Mutating a minibinder against a Burrovirus resolvase

The target was the RuvC-like resolvase from Burrovirus, possibly a single domain of it.

Target sequence: MSIIHLGGVDPGLVHTGLVSIRADSQKRTCTVLTEIIDGPDVERVQSLSSVVLKDAQIFVEKYEDRGTVFSTHSDMRVFETKVMAALPHAKLLSNTGVKKVITDQMLQAIVGDLPTTNHKDLESAARIAIAGGLKDPQVNSVMYALLIDHLRGESWLTR

Starting binder sequence: SLKKRIAKVVLDFIKEHGGKSPEEALSVLKNNYDEFLDKLSDHGITLSDFESSGVMLDVLEELADDADDDD

Predicted complex (target, then binder):
Amino acid sequence: MSIIHLGGVDPGLVHTGLVSIRADSQKRTCTVLTEIIDGPDVERVQSLSSVVLKDAQIFVEKYEDRGTVFSTHSDMRVFETKVMAALPHAKLLSNTGVKKVITDQMLQAIVGDLPTTNHKDLESAARIAIAGGLKDPQVNSVMYALLIDHLRGESWLTR
Amino acid sequence: SLKKRIAKVVLDFIKEHGGKSPEEALSVLKNNYDEFLDKLSDHGITLSDFESSGVMLDVLEELADDADDDD
């Protein structure tokens, strides 16, 4: 397979991050699209995903925060459940250890500079998409080809 | 297995050059790329073998686990 499409979604009550990664190993190109969705808006998540992540392998970051505010914890679980219902082919992935493995250098190599208003939600969405993609044997060969080219100083980023 | 052999060669190379974490590992491989290729060749491993094996993720996960065990 020479062309892959990965989607990452980081659900949040204030902002939900959405990242699309399209890579082509024959053209040696990688195109990245990002969206921020305000509030816990499941309909907006679904509608944007149907356009930006059409036919993508979608990975959703599992909520695991042990915050002290009990009502926030419950609201996040409800929102996560609704997002997973709205994106039935998406995979829910734990964020445990992802930042240690999907490093800032790897993130930069694959998705480049994210918007300067830079939301942590976009970084998280990109990391979860990359983590999921590296673990999926149907798509990970393209990811490794990109990373090998990065090691020899070559970039696939189109923008 | 071939995958485990490749992983050991790559991990040993990273540790020999002072890489202790996934971020340092990528920097080591990038900064010492030609020497890394020579090390692979010394063990009968091609770059294509390394790429197709998927070993990079396994190596990074091992280094992340090792860092958690350091006190």

Every structure and every change in binding described here was predicted, not measured.

Round 1. The Y33→F variant was predicted to bind more tightly than the starting design, and it became the running best. On the binder's second helix, phenylalanine lay against target L151 and R152 just as tyrosine had, so the hydroxyl appeared dispensable, and a fully nonpolar ring may suit the leucine better. Elsewhere, binder L26 reached target T103, and binder E51 formed a hydrogen bond to the backbone of target A145.

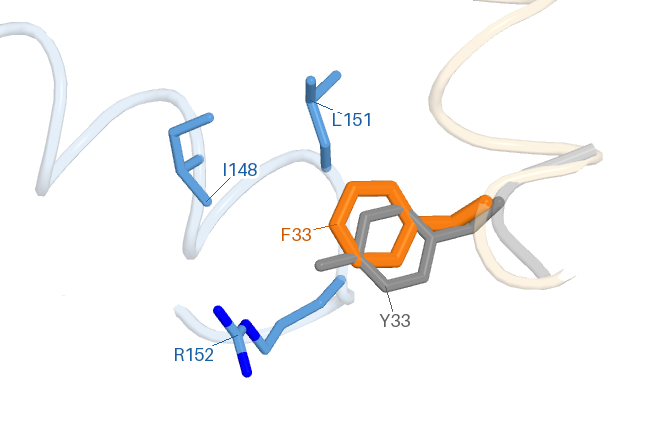
Y33→F beside target I148, L151 and R152, with the old side chain gray, the new one orange and target residues blue. Here and below, any dashes link polar atoms that lie close in one sampled model; the text counts only contacts that most of the models share.

Round 2. With S53→G, the binder's hold on the target was predicted to weaken sharply, and the mutation was dropped. Neither residue made lasting contact with the target from this spot in the third helix, so the contacts did not explain the loss. Glycine's flexibility may have unsettled the helix in this particular sequence.

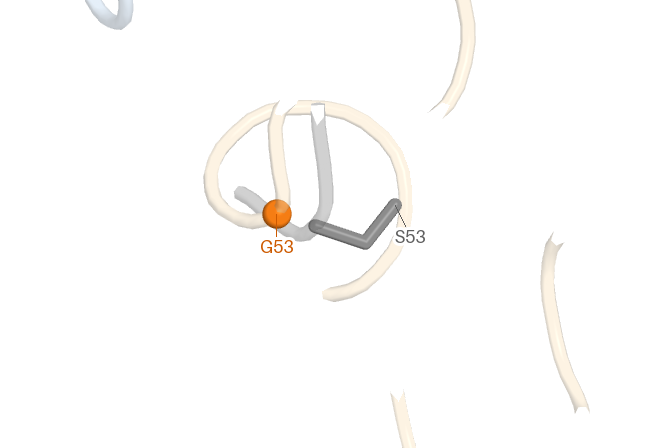
S53→G, with no target residue near enough to be drawn.

Round 3. After P22→A, predicted affinity was about level with the running best, which stayed in place. Both proline and alanine only grazed target K100, V101 and T103 from the second helix, suggesting that the proline ring contributed little. Binder A64 gained contact with target K100, while the contacts acquired in round 1 disappeared.

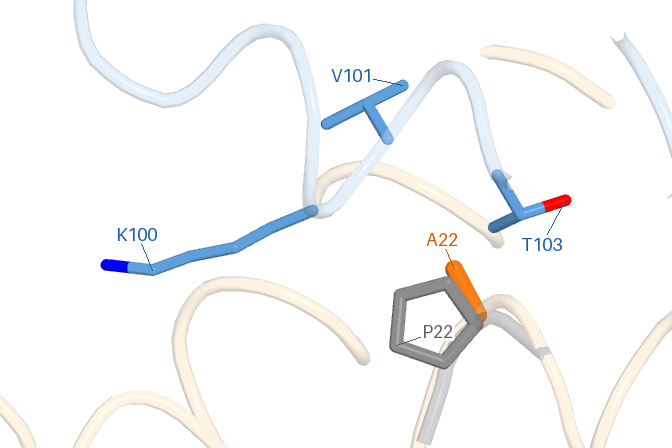
P22→A near target K100, V101 and T103.

Round 4. The L57→Y variant was predicted to bind far less tightly than the running best and was discarded. Leucine, in the third helix, had rested on target L134. Tyrosine also reached target V101, I102, A131 and K135, with a backbone hydrogen bond to Y144. However, binder L26 lost target T103, K30 lost target H150, and E51 lost its bond to target A145. The bulky ring may have made room for itself at the expense of the wider fit.

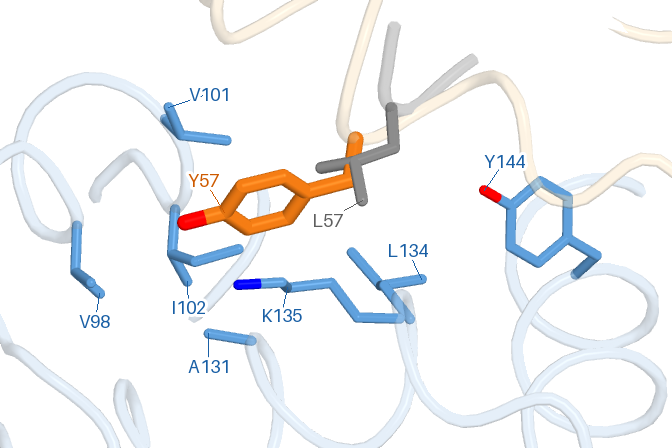
L57→Y among target V101, I102, A131, L134, K135 and Y144.

Round 5. When E23→H was applied, modelled binding weakened, and glutamate was retained. From the second helix, it had formed hydrogen bonds with target T103 and the backbone of D104 and Q105. Histidine merely brushed T103 and Q105. A flexible side chain ending in a carboxylate can accept several hydrogen bonds, an arrangement that the ring apparently could not reproduce.

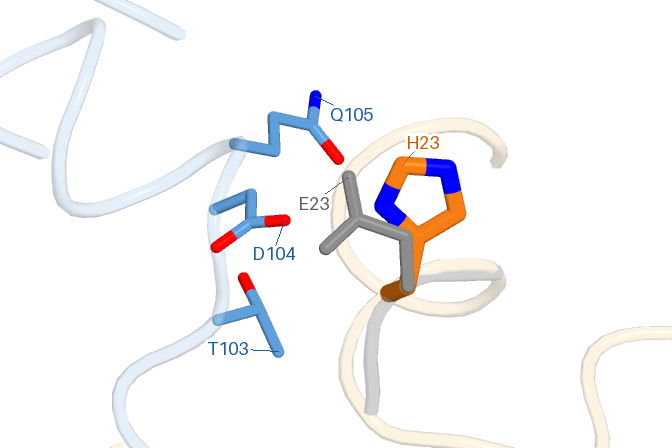
E23→H beside target T103, D104 and Q105.

Round 6. After L60→V, the binder showed a large loss in predicted affinity, so leucine stayed. It had only skimmed target V101 and M106, whereas valine settled against V101, and binder L26 lost target T103. These small shifts did not account for the loss. Valine branches close to the backbone and favors helices less than leucine does, which may have mattered in the third helix.

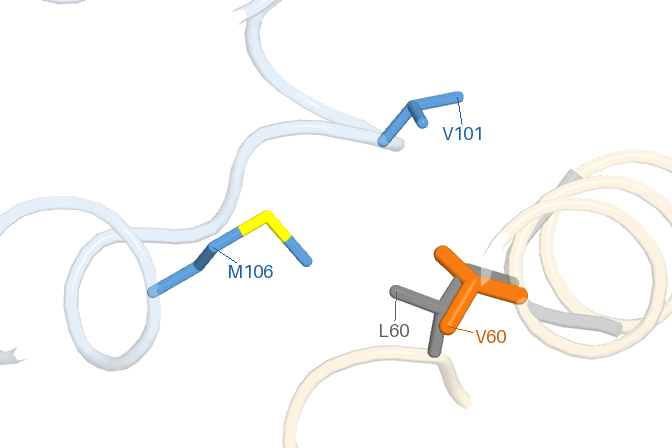
L60→V near target V101 and M106.

Round 7. The L26→Q variant was predicted to bind much more weakly than the running best and was set aside. Leucine, in the second helix, had covered target T103, Q105 and M106. Glutamine still touched Q105 and made hydrogen bonds to T103 and the M106 backbone. Binder E23 added bonds to target Q105, while K30 lost target H150. Polar groups must shed water to bond at an interface, and the new bonds probably could not repay the lost nonpolar packing.

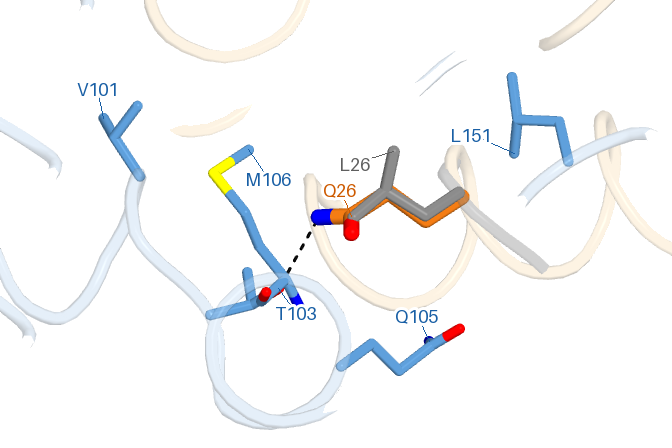
L26→Q with target V101, T103, Q105, M106 and L151.

Round 8. With L26→T + F33→Q + L57→K + E61→W, binding was expected to fall steeply, and none of the mutations was kept. The variant could not be placed reliably on the target. Polar or charged residues had replaced the nonpolar side chains facing target M106, L151 and L134, and a bulky tryptophan had replaced the glutamate beside target V101. No single mutation could be blamed.

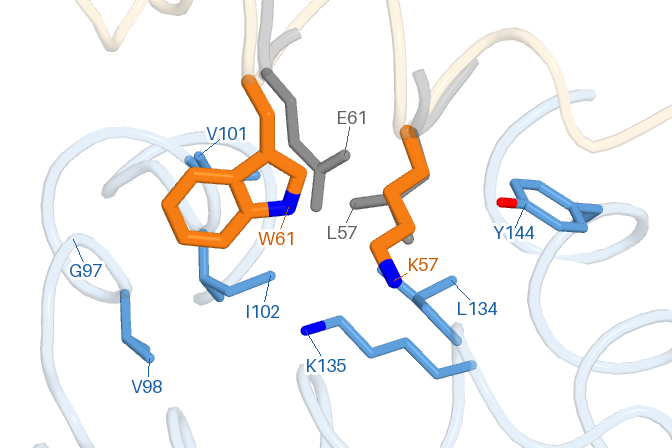
E61→W and L57→K laid onto the earlier design's pose, near target V101, I102, L134, K135 and Y144.

Round 9. After L26→P, predicted affinity fell far below that of the running best, which was retained. No dependable model of the complex emerged. Proline lacks leucine's reach toward target T103, Q105 and M106, and it cannot donate a backbone hydrogen bond, so it may also have distorted the second helix.

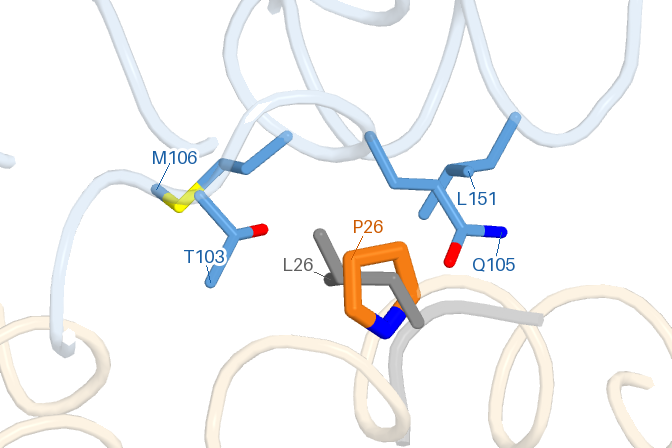
L26→P near target T103, Q105, M106 and L151.

Round 10. The E51→L variant was predicted to bind far less tightly and was not carried forward. Glutamate, in the third helix, had lain along target Y144, A145 and I148 and bonded to the A145 backbone. A leucine side chain cannot make that bond, but the variant's placement was too uncertain to establish this as the cause.

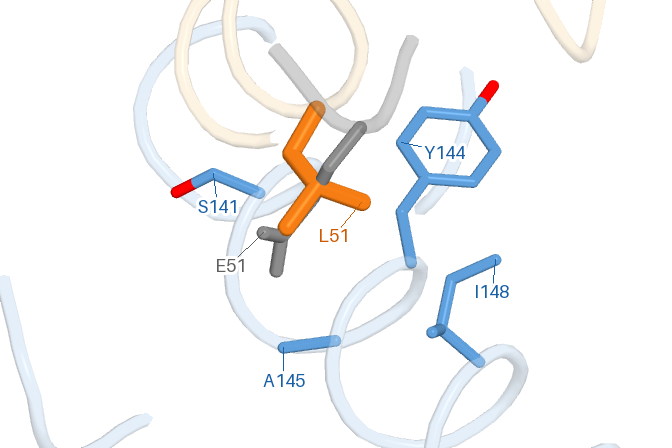
E51→L near target S141, Y144, A145 and I148.

Round 11. When L26→M + F50→Y + S52→L + S53→G was applied, predicted binding strengthened, and this variant became the running best. Methionine preserved the nonpolar cover over target T103, Q105 and M106. In the third helix, residue 50 left target I148 to lie against N140, S141 and Y144, forming a hydrogen bond with N140. Binder L52 met target I148, where serine had made no lasting contact, and G53 lightly touched target Y144 and I148. Binder D49 also reached target I148 as L47 left it, E51 lost its A145 bond and Y144 contact, and E23 came near the like-charged target D104. The rearranged packing plausibly helped, but no mutation could be credited individually. S53→G, costly alone, was accommodated in this combination.

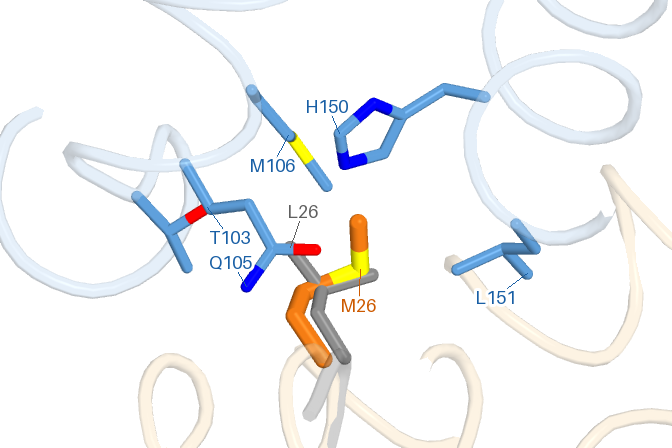
L26→M with target T103, Q105, M106, H150 and L151.

Round 12. After N31→D, the binder roughly matched the running best in predicted affinity, and the mutation was not adopted. This second-helix position had no sustained target contact with either residue, which probably explained why the added negative charge mattered little.

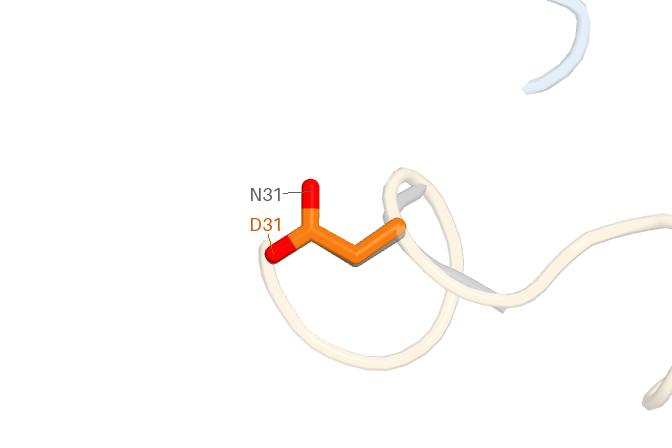
N31→D, with no target residue close enough to appear.

Round 13. The M26→S + L52→Y + E61→L + A64→N variant was predicted to bind much less tightly and was discarded. Its position on the target could not be modelled with confidence. The original residues had touched target M106, I148, V101 and K100, respectively. Shrinking residue 26 to a polar serine was a plausible liability, given round 7, but its effect was not isolated.

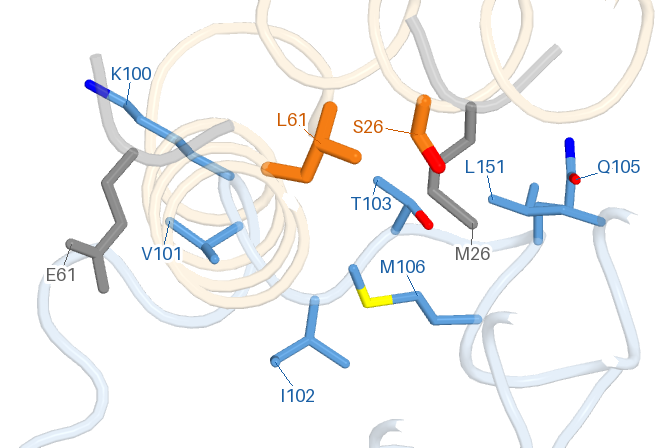
M26→S and E61→L laid onto the earlier design's pose, near target K100, V101, T103, Q105, M106 and L151.

Round 14. With E24→Q, binding was expected to stay about the same, and the running best stood. Unlike its neighbor E23, binder residue 24 did not engage the target before or after the mutation, so its charge seemed unimportant.

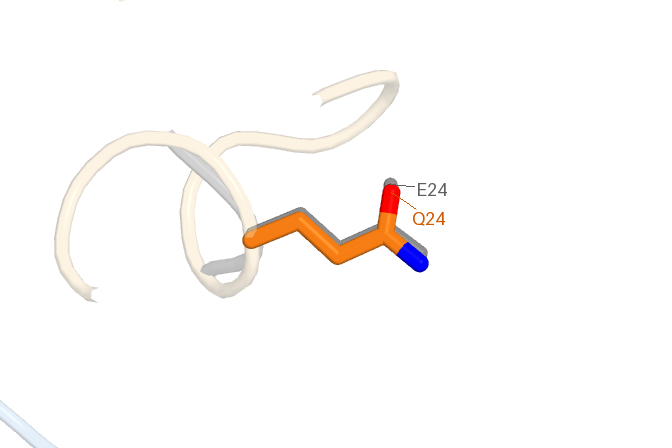
E24→Q, with no target residue within drawing range.

Round 15. After F33→V, the binder showed a steep drop in predicted affinity, and phenylalanine was kept. Valine still touched target R152 but lost L151, and the binder shifted on the target. Binder L47 and M56 picked up target I148 and Y144, respectively, while E23 lost its contact and backbone bond with target D104. Valine was probably too short to fill the space that either aromatic ring had occupied.

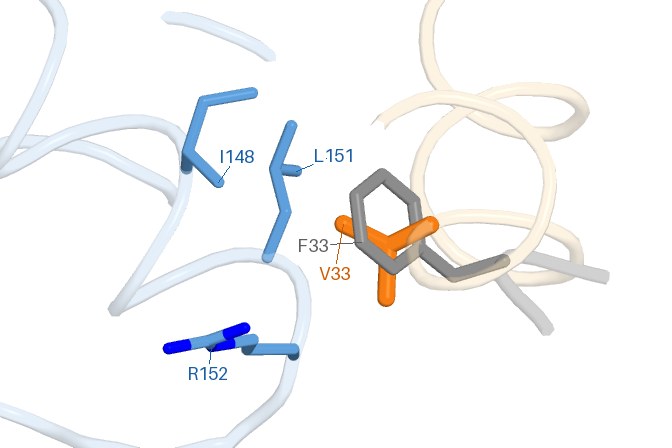
F33→V beside target I148, L151 and R152.

Round 16. The K3→R variant was predicted to bind about as tightly as the running best and did not replace it. The swap preserved a positive charge in the first helix, where neither side chain had lasting contact with the target.

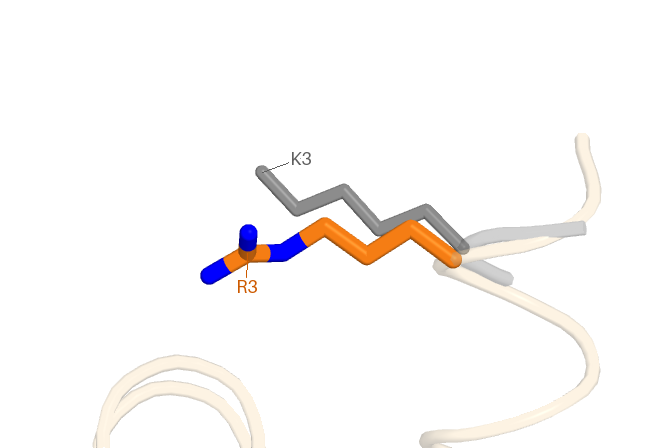
K3→R, with no target residue nearby to draw.

Round 17. When S27→V + L29→I + Y50→F + A64→K was applied, modelled binding weakened greatly, and the set was dropped. Removing the hydroxyls at binder positions 27 and 50 eliminated hydrogen bonds to target Q105 and N140. Binder I29 still met target L151, and F50 kept S141 and Y144. Binder K64 touched target V101 and K100, putting lysine beside lysine. Binder M26 traded target T103 for L151, and M56 lost target L147. The missing hydrogen bonds and possible charge repulsion were reasonable suspects, though inseparable here.

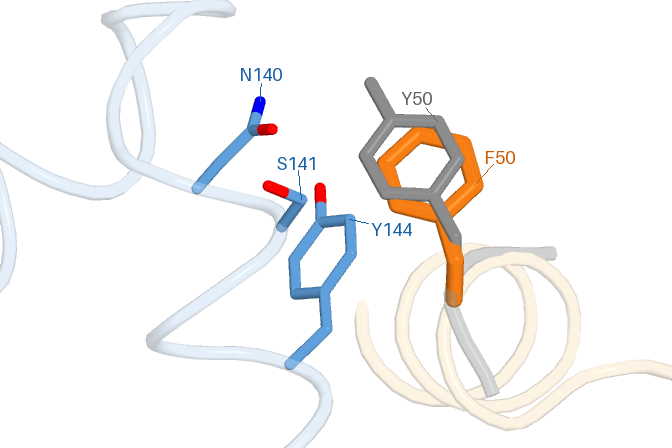
Y50→F beside target N140, S141 and Y144.

Round 18. After F33→S, predicted affinity was far below that of the running best, so phenylalanine again remained. The modelling found no reliable arrangement of the complex. Small, polar serine presumably could not replace the ring against target L151 and R152, in line with the valine result.

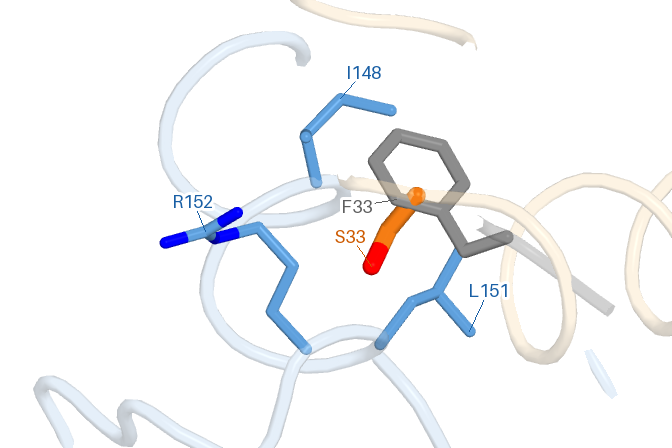
F33→S near target I148, L151 and R152.

The best design overall came from round 11 and carried L26→M + Y33→F + F50→Y + S52→L + S53→G. It was predicted to bind far better than the starting design, with a confidently modelled interface.

Final binder sequence: SLKKRIAKVVLDFIKEHGGKSPEEAMSVLKNNFDEFLDKLSDHGITLSDYELGGVMLDVLEELADDADDDD

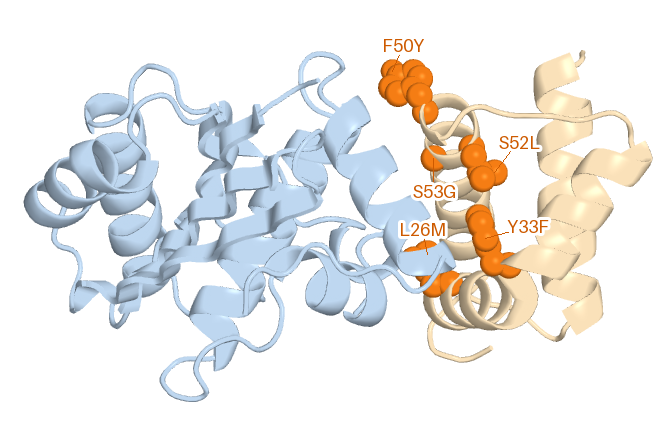
The final complex, with the target pale blue, the binder pale orange and side chains that differ from the start shown as orange spheres.

Against this target, the predictions favored nonpolar packing from the binder's second and third helices, supported by well-placed hydrogen bonds. In the second helix, they favored leucine or methionine at 26 over target T103, Q105 and M106, an aromatic ring at 33, preferably phenylalanine, against target L151 and R152, and glutamate at 23 for the backbone of target D104 and Q105. Binder S27 also bonded to target Q105, and L29 and K30 lay against target L151, though none was tested alone.

In the third helix, they favored keeping glutamate at 51 and leucine at 57 and 60, with L57 facing target L134. Tyrosine at 50 by target N140 and leucine at 52 on target I148 were supported only as part of a combination. In the final model, binder M56 also met target L147, E61 met target V101, and D49 formed a salt bridge with target R152.

The predictions disfavored polar residues or proline at 26, small side chains at 33, histidine at 23, leucine at 51, tyrosine at 57, valine at 60, and glycine at 53 on its own. Extra contacts did not guarantee better predicted binding, and the modest swaps at binder positions 3, 22, 24 and 31 made little difference.